Scientist: The target is a bacterial four helix bundle protein: MNQLEMKRRTKEFAKEIIRLCRKLPNSREGRLIGDQIFRSGTSVAANYRSACRGRSKAEFISKLSIVEEEADETLFWLEVITEMKVLKCEKLDELMRENDEILAIVVASIKTAKRSKDPGPEDPALNSPQRGGVYLRLPME

The starting antibody Fv, numbered sequentially along each chain, is: VH: QVQLVQSGAEVKKPGASVKVSCKAFGYSLINYNIHWVRQAPGQGLEWVGWIRFRDGDTRYAQKFQGRVTMTRDTSISTAYMELSRLRSDDTAVYYCARFGGPSEASSKDYWGQGTMVTVSS VL: DIQMTQSPSSVSASVGDRVTIACQASQSIDDDLNWYQQRPGKAPQLLIYKASRLASGVPSRFSGSGSGTDFTLTINSLQPEDFATYYCQQTDDEPYTFGGGTKLEIK

Backbone model:
């Protein structure tokens, strides 16, 4: 996975989060959770884009750590929406799968960047730790 | 790779019930929904509903609400669709499918081979 | 329910032709549209998802376009194996309705 493709995927993810928010019910939990997931989900893409503009290894890692936090929070809200049946929609399950994969790629990118000796080009060229098609390793169901 | 294998054809009388199975081979369904789609002879495709394999939660098209029940058994990677109070216009091929999603590099769906259910008096 | 209107209902064409099939949704579905190919006696197979993205293993002569309510499947340089029935399906809101189908016959 290169940075260009990851920018595309995270942007599409942000759009799908916005579309999900449009489907949330006009209830206390729908509105309150909607506000949280809208912010965290769109921030995944925005901060990934910012990380790609980083001038140093330290800046890149710092920005990607923010992406990791936002992706994990977004996954948390998706899980809550699902478990509490705030919305029953297949797109929710699709978003959870994409969220898991984005999170795994970001974690792997951070690990790769931390092991690099030089602050060379920040693009690791590939989805370094694993080949494509690997989902986020879910610790539990 | 992933393969969905459905139970065999069934002939039923009006008023009876039918239960179709859909077993997955070569991959876990735990993170996916299984959809059911039917096709009457010479007709188009009609969505029946889905079951979330992880927890068994379901969604049915309103047309089938009250007559369809979808279940699954995670230990044998199998989904089931039961349709009750059968009518002659329920005669169709019933497909199970796992639809692809945007999380994969190239999306791919998987369909069972179809189960013909014939309802005749 | 979202109605999906597909046209034409059938088309005859020759190998090498360009064929265009239209699908219209009764309300905006953004890009949540799939196209399927169904050969006689077989289950449907995904061709296009998210209106314009090729599914795995699908030849590049297939393309999809559109967003909102109007969508198009195009087959460039029609091949003998392309004779089949084609369905659109919206995946924006349940029930996930299909178009009525377009039967493509090869002369």
């Amino acid at each position: 996975m290169n940075q260009l493709e990851m920018k595309r995927r995270t942007k599409e993810f942000a759009k799908e989060i916005i579309r999900l928010c449009r489907k949330l019910p006009n209830s206390r939990e729908g509105r309150l959770i909607g506000d949280q997931i809208f912010r965290s989900g769109t921030s995944v893409a925005a901060n990934y884009r910012s990380a790609c503009r980083g001038r140093s290894k330290a800046e890149f890692i710092s920005k990607l750590s923010i992406v990791e936090e936002e992706a994990d929070e977004t996954l948390f809200w998706l899980e809550v929406i699902t478990e509490m049946k705030v919305l029953k929609c297949e797109k929710l399950d699709e978003l959870m799968r994409e969220n898991d994969e984005i999170l795994a790629i970001v974690v792997a990118s951070i690990k790769t960047a931390k092991r690099s000796k030089d602050p060379g080009p920040e693009d690791p060229a590939l989805n370094s730790p694993q080949r494509g098609g690997v989902y986020l390793r879910l610790p539990m169901e | 790779q992933v393969q969905l294998v459905q139970s065999g054809a069934e002939v039923k009388k009006p008023g009876a019930s039918v239960k179709v199975s859909c077993k997955a081979f070569g991959y876990s369904l735990i993170n996916y929904n299984i959809h059911w789609v039917r096709q009457a002879p010479g007709q188009g495709l009609e969505w029946v509903g889905w079951i979330r394999f992880r927890d068994g939660d379901t969604r049915y098209a309103q047309k089938f609400q009250g007559r369809v029940t979808m279940t699954r058994d995670t230990s044998i990677s199998t989904a089931y669709m039961e349709l009750s109070r059968l009518r002659s216009d329920d005669t169709a091929v019933y497909y199970c499918a796992r639809f692809g999603g945007p999380s994969e590099a190239s999306s791919k769906d998987y369909w069972g081979q179809g189960t013909m259910v014939t309802v005749s008096s | 329910d979202i109605q999906m209107t597909q046209s034409p209902s059938s088309v005859s064409a020759s190998v090498g032709d360009r064929v265009t099939i239209a699908c219209q949704a009764s309300q905006s579905i953004d890009d949540d549209l799939n196209w399927y190919q169904q050969r006689p006696g077989k289950a449907p197979q995904l061709l296009i998802y998210k209106a314009s993205r090729l599914a795995s293993g699908v030849p590049s002569r297939f393309s999809g376009s559109g967003s909102g309510t109007d969508f198009t499947l195009t087959i460039n340089s029609l091949q003998p194996e392309d004779f089949a029935t084609y369905y659109c399906q919206q995946t924006d809101d349940e029930p996930y309705t299909f178009g009525g189908g377009t039967k493509l016959e090869i002369k």

All structures and outcomes here come from computational prediction rather than measurement.

Does heavy-chain p.Asn31Leu + light-chain p.Lys50Thr bind more tightly or more loosely than the starting design?

Colleague: Far more loosely, by prediction. Originally, the heavy-chain Asn31 backbone hydrogen-bonds to target Arg97, and light-chain Lys50 forms a salt bridge with target Glu16, though near the like-charged Arg19. Losing that bridge may hurt, but the variant cannot be placed reliably, and neither swap can be singled out.

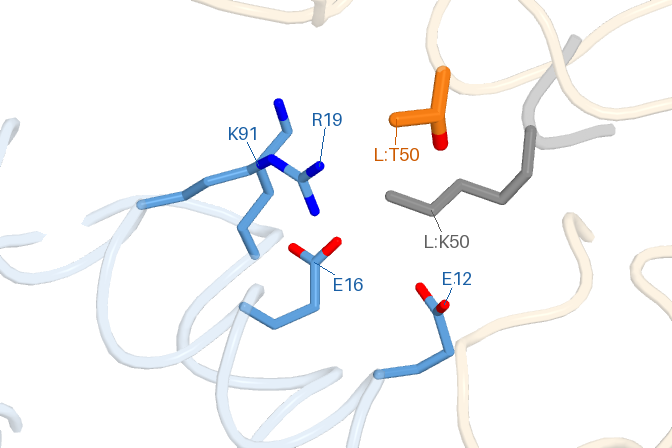
Light-chain p.Lys50Thr, with the old side chain gray, the new one orange, and target Glu12, Glu16, Arg19 and Lys91 blue. Here and below, any dashes link polar atoms that lie close in one sampled model; only those that persist from model to model count as bonds in the text.

Scientist: What happens to affinity with heavy-chain p.Arg52Asn + light-chain p.Tyr96Asp?

Colleague: Predicted affinity falls, so the starting design stays. Heavy-chain Arg52 pairs with target Asp93, and light-chain Tyr96 rests against target Glu90. The swaps remove a complementary charge and could put two acids together, although the variant's position is too uncertain to confirm this.

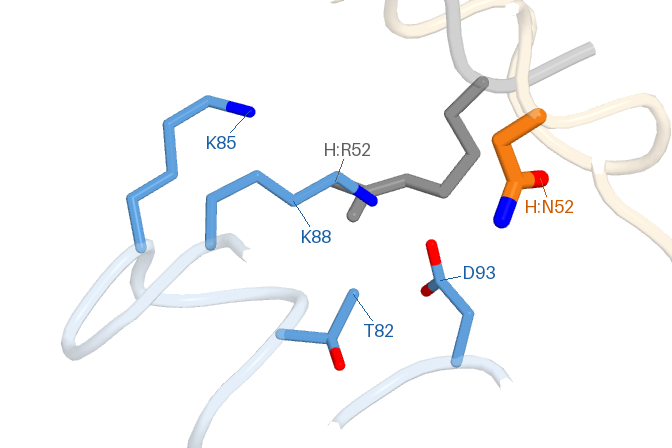
Heavy-chain p.Arg52Asn with target Thr82, Lys85, Lys88 and Asp93.

Scientist: Does heavy-chain p.Pro102Phe make a better or a worse binder?

Colleague: A far better one, as modelled. In CDR-H3, proline packs only against target Glu94. Phenylalanine reaches target Glu16, Glu94, Leu95 and Glu98, and its backbone hydrogen-bonds to Glu94. The ring probably fills space against the leucine and the glutamates' carbon stems. This becomes the best design so far.

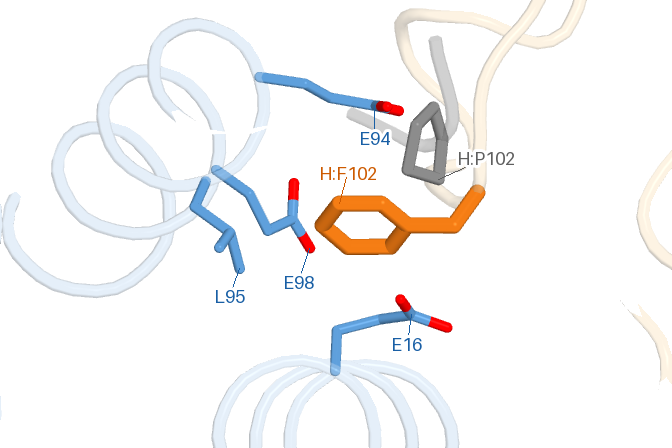
Heavy-chain p.Pro102Phe with target Glu16, Glu94, Leu95 and Glu98.

Scientist: Would that design lose grip with light-chain p.Glu94Tyr?

Colleague: Yes, its predicted grip loosens. The CDR-L3 glutamate only grazes target Glu90, whereas tyrosine hydrogen-bonds to that residue's backbone and lies against target Cys89. These added contacts do not explain the loss, and the swap is dropped.

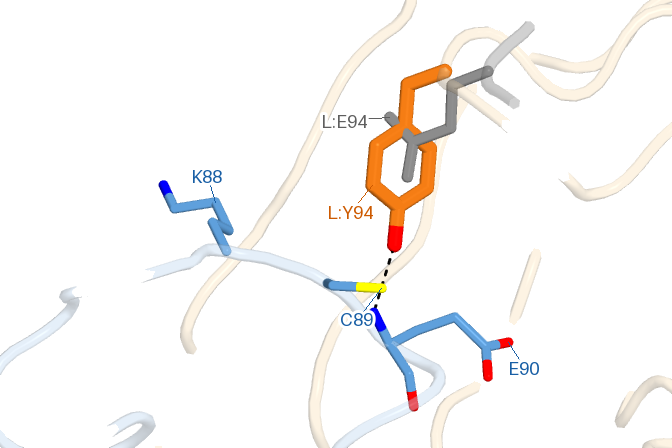
Light-chain p.Glu94Tyr with target Lys88, Cys89 and Glu90.

Scientist: Gain, loss or no change from heavy-chain p.Phe99Tyr?

Colleague: A predicted loss. Neither ring at this CDR-H3 position touches the target consistently, so direct contacts offer no explanation. The extra hydroxyl might disturb the antibody's own packing.

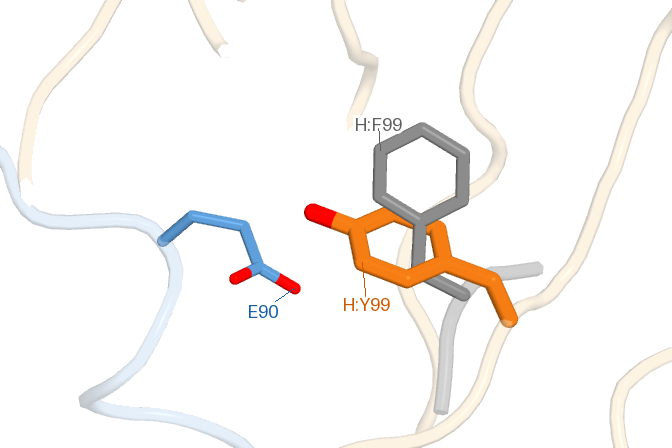
Heavy-chain p.Phe99Tyr with target Glu90.

Scientist: Does heavy-chain p.Asn31Lys + p.Ala105Glu push affinity up or down?

Colleague: Neither, the prediction suggests. In CDR-H1, Lys31 keeps the backbone hydrogen bond and packing with target Arg97 but loses asparagine's contact with target Tyr135. In CDR-H3, Ala105 merely brushes target Glu101, while Glu105 forms a salt bridge with target Arg97 and sits close to Glu101. Attraction and repulsion may cancel. The pair is not adopted.

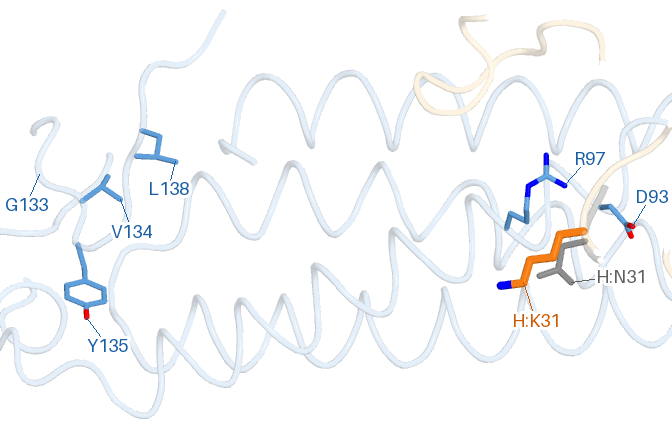
Heavy-chain p.Asn31Lys with target Asp93, Arg97 and Tyr135.

Scientist: Is binding tighter or looser with heavy-chain p.Asn31Lys + light-chain p.Glu94Tyr?

Colleague: Looser, as computed. The lysine again preserves the contacts with target Arg97, and the tyrosine again bonds to the backbone of target Glu90. Meanwhile, heavy-chain Asn33 loses its bond to that backbone, and heavy-chain Ser103 its bond to target Glu94. The tyrosine is the likelier cause, since it also hurts alone.

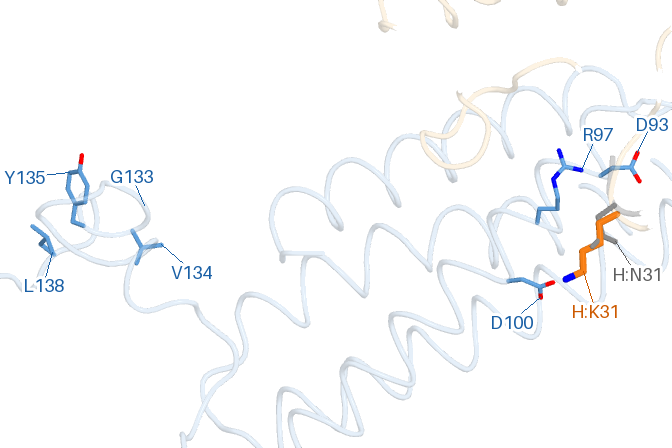
Heavy-chain p.Asn31Lys with target Arg97, Asp100 and Tyr135.

Scientist: How does affinity respond to light-chain p.Tyr96Ala?

Colleague: It is predicted to fall. The CDR-L3 tyrosine lies against target Glu90, but alanine makes no lasting contact. Heavy-chain Asn33 also loses a hydrogen bond to Glu90, and heavy-chain Trp50 its packing against target Cys89. The ring seems to support this whole patch, so it stays.

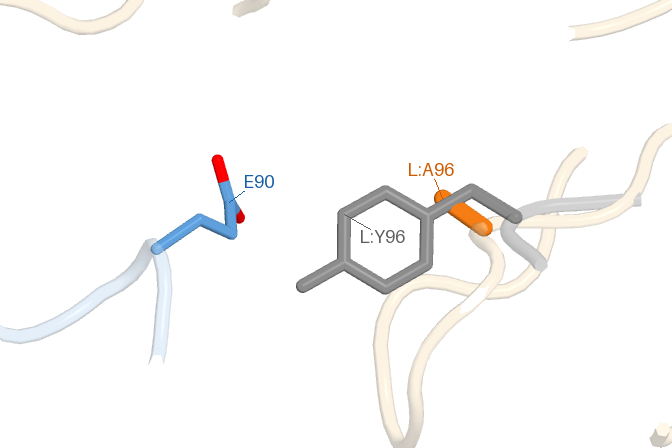
Light-chain p.Tyr96Ala with target Glu90.

Scientist: Is the binder better or worse with heavy-chain p.Gly101Arg?

Colleague: Worse, by prediction. The CDR-H3 glycine scarcely meets target Glu94. Arginine packs there and forms a salt bridge with target Glu101, but approaches the positive target Arg97. The antibody shifts, and heavy-chain Asn31 and Tyr32 stop packing against Arg97. Bulk and repulsion plausibly outweigh the new bridge.

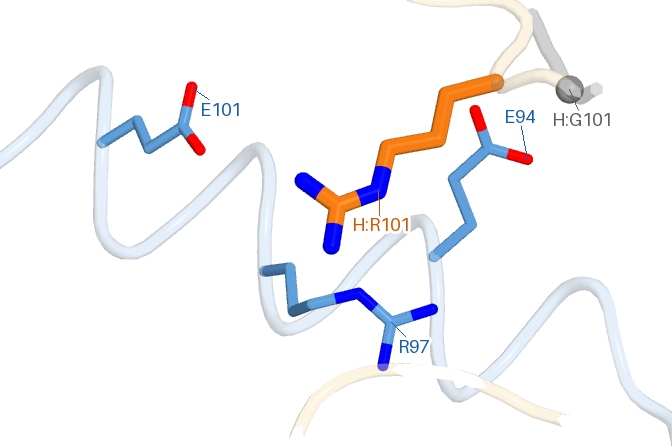
Heavy-chain p.Gly101Arg with target Glu94, Arg97 and Glu101.

Scientist: Would heavy-chain p.Asp57Leu + p.Thr58Leu cost any grip?

Colleague: Yes, the modelled grip weakens. In CDR-H2, Asp57 forms salt bridges with target Lys85 and Lys88, and the Thr58 backbone hydrogen-bonds to Lys88. Leu57 retains only the packing against Lys88, and Leu58 makes no stable contact. This lysine-bearing target loop probably prefers polar partners, though the two swaps cannot be separated.

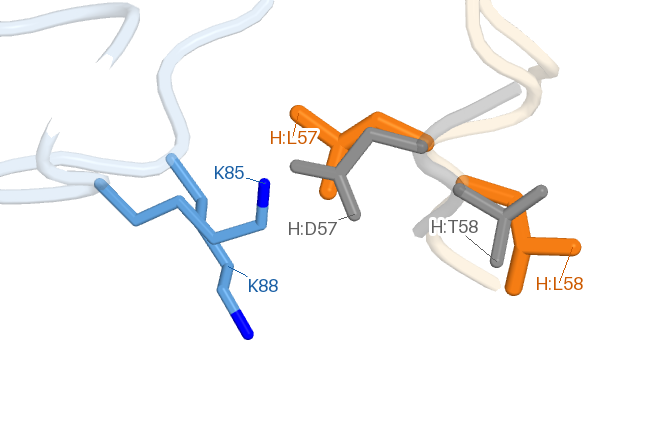
Heavy-chain p.Asp57Leu + p.Thr58Leu with target Lys85 and Lys88.

Scientist: Is heavy-chain p.Arg54His a gain, a loss or no change?

Colleague: No predicted change. The CDR-H2 arginine forms a salt bridge with target Asp93 and leans on target Leu138, while histidine just hydrogen-bonds to Asp93. That may suffice because heavy-chain Arg52 already supplies a countercharge. The best design so far keeps its arginine.

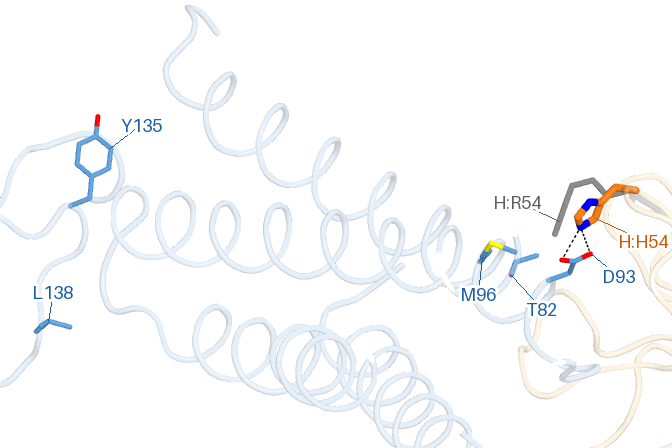
Heavy-chain p.Arg54His with target Asp93, Met96 and Leu138.

Scientist: Which way does heavy-chain p.Phe102Asn + light-chain p.Thr91Ser move affinity?

Colleague: Neither way, as computed. Heavy-chain Asn102 gives up the ring's broad reach, but packs against target Lys91 and Glu94, keeps the backbone bond to Glu94 and adds a side-chain one. Light-chain Ser91 retains threonine's backbone bond to target Lys91. Heavy-chain Glu104 and Ala105 also gain contacts, though others are lost, so polar interactions may compensate for the ring. Neither swap carries forward.

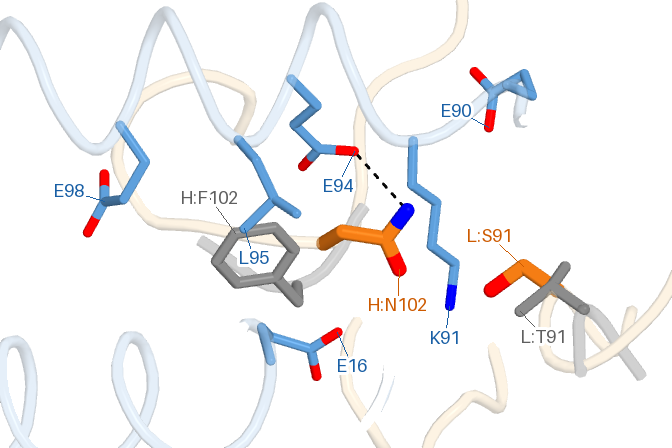
Heavy-chain p.Phe102Asn + light-chain p.Thr91Ser with target Lys91, Glu94, Leu95 and Glu98.

Scientist: Does heavy-chain p.Tyr32Glu + p.Phe102Leu bind more tightly or more loosely?

Colleague: Far more loosely, the prediction says. In CDR-H1, Tyr32 lies against target Arg97, which Glu32 hardly reaches despite its opposite charge. Heavy-chain Leu102 touches target Glu90 and Glu94, but lacks phenylalanine's backbone bond and its contacts with target Glu16, Leu95 and Glu98. Losing both rings probably strips away too much packing, though each swap's share is unknown.

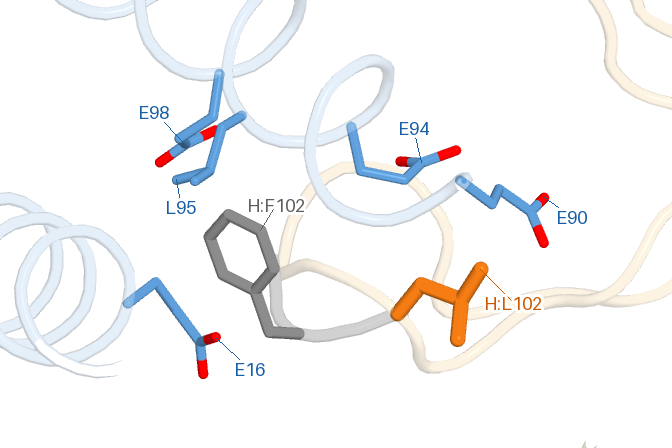
Heavy-chain p.Phe102Leu with target Glu16, Glu90, Glu94, Leu95 and Glu98.

Scientist: What does heavy-chain p.Asn31Lys + p.Asp55Asn do to affinity?

Colleague: Predicted affinity rises, making this the best design so far. Heavy-chain Lys31 holds target Arg97 as asparagine does, and CDR-H2 position 55 only skims target Thr82 and Lys85 before and after. Elsewhere, heavy-chain Asn33 trades a hydrogen bond to target Glu90 for one to Asp93, heavy-chain Arg52 gains packing against target Thr82, and heavy-chain Asp57 loses its bridge to target Lys88. Removing a charge may let CDR-H2 settle differently, but neither swap appears alone, so the credit belongs to the pair.

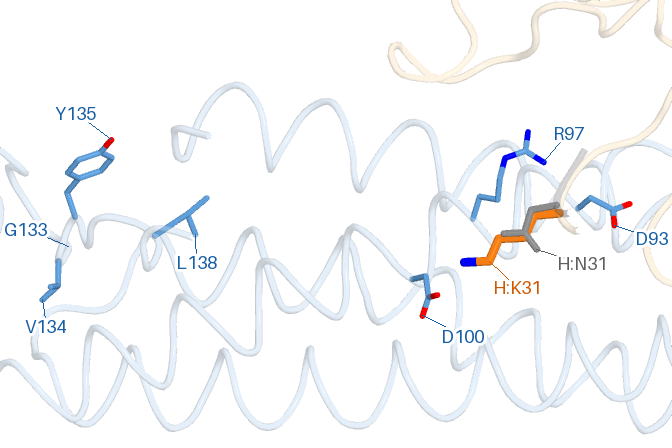
Heavy-chain p.Asn31Lys with target Asp93, Arg97, Asp100 and Tyr135.

Scientist: Does adding heavy-chain p.Ala105Glu make that design better or worse?

Colleague: Neither; predicted binding stays comparable. Alanine makes only glancing contact with target Glu101, and glutamate again bridges to target Arg97. An exposed salt bridge may barely repay the cost of shedding water. The swap is left out.

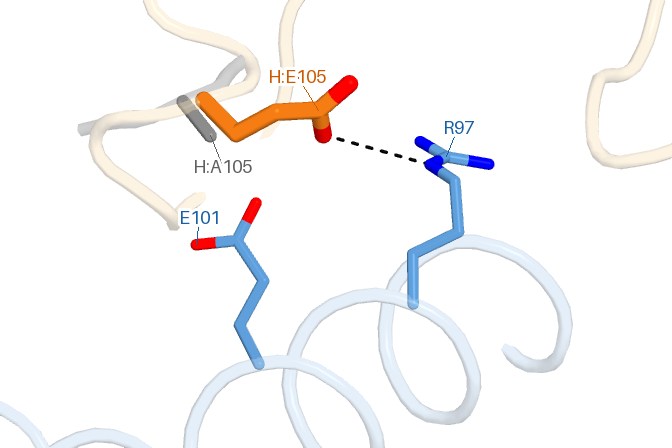
Heavy-chain p.Ala105Glu with target Arg97 and Glu101.

Scientist: Which design is best overall?

Colleague: The one carrying heavy-chain p.Asn31Lys + p.Asp55Asn + p.Pro102Phe, predicted to bind far better than the start: VH: QVQLVQSGAEVKKPGASVKVSCKAFGYSLIKYNIHWVRQAPGQGLEWVGWIRFRNGDTRYAQKFQGRVTMTRDTSISTAYMELSRLRSDDTAVYYCARFGGFSEASSKDYWGQGTMVTVSS VL: DIQMTQSPSSVSASVGDRVTIACQASQSIDDDLNWYQQRPGKAPQLLIYKASRLASGVPSRFSGSGSGTDFTLTINSLQPEDFATYYCQQTDDEPYTFGGGTKLEIK

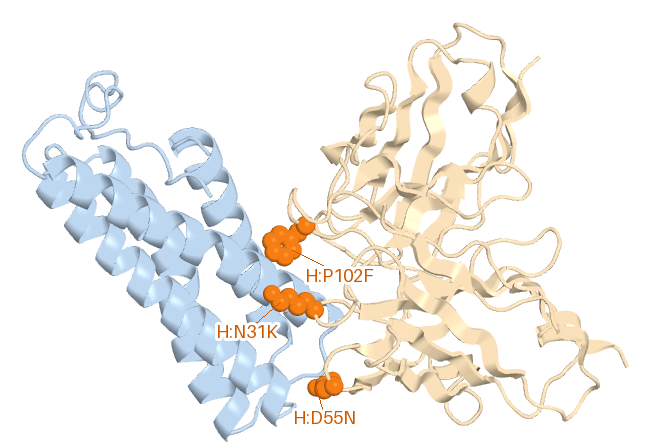
The final complex, with the target pale blue, the binder pale orange and side chains that differ from the start as orange spheres.

Scientist: What does this target want from a binder?

Colleague: The predictions favor phenylalanine at heavy-chain 102, against target Glu16, Glu94, Leu95 and Glu98, although a hydrogen-bonding asparagine is comparable alongside light-chain Ser91. They also favor an aromatic ring at light-chain 96 against target Glu90, and probably at heavy-chain 32 against target Arg97.

Around those, they favor keeping complementary charges: heavy-chain Arg52 with target Asp93, heavy-chain Asp57 with target Lys85, and light-chain Lys50 with target Glu16, though that evidence comes from paired swaps. Heavy-chain Lys31 and Asn55 help together, and heavy-chain 54 accepts arginine or histidine.

They argue against arginine at heavy-chain 101 and tyrosine at heavy-chain 99 or light-chain 94. An extra salt bridge or hydrogen bond does not by itself promise better predicted binding, especially if existing packing is lost.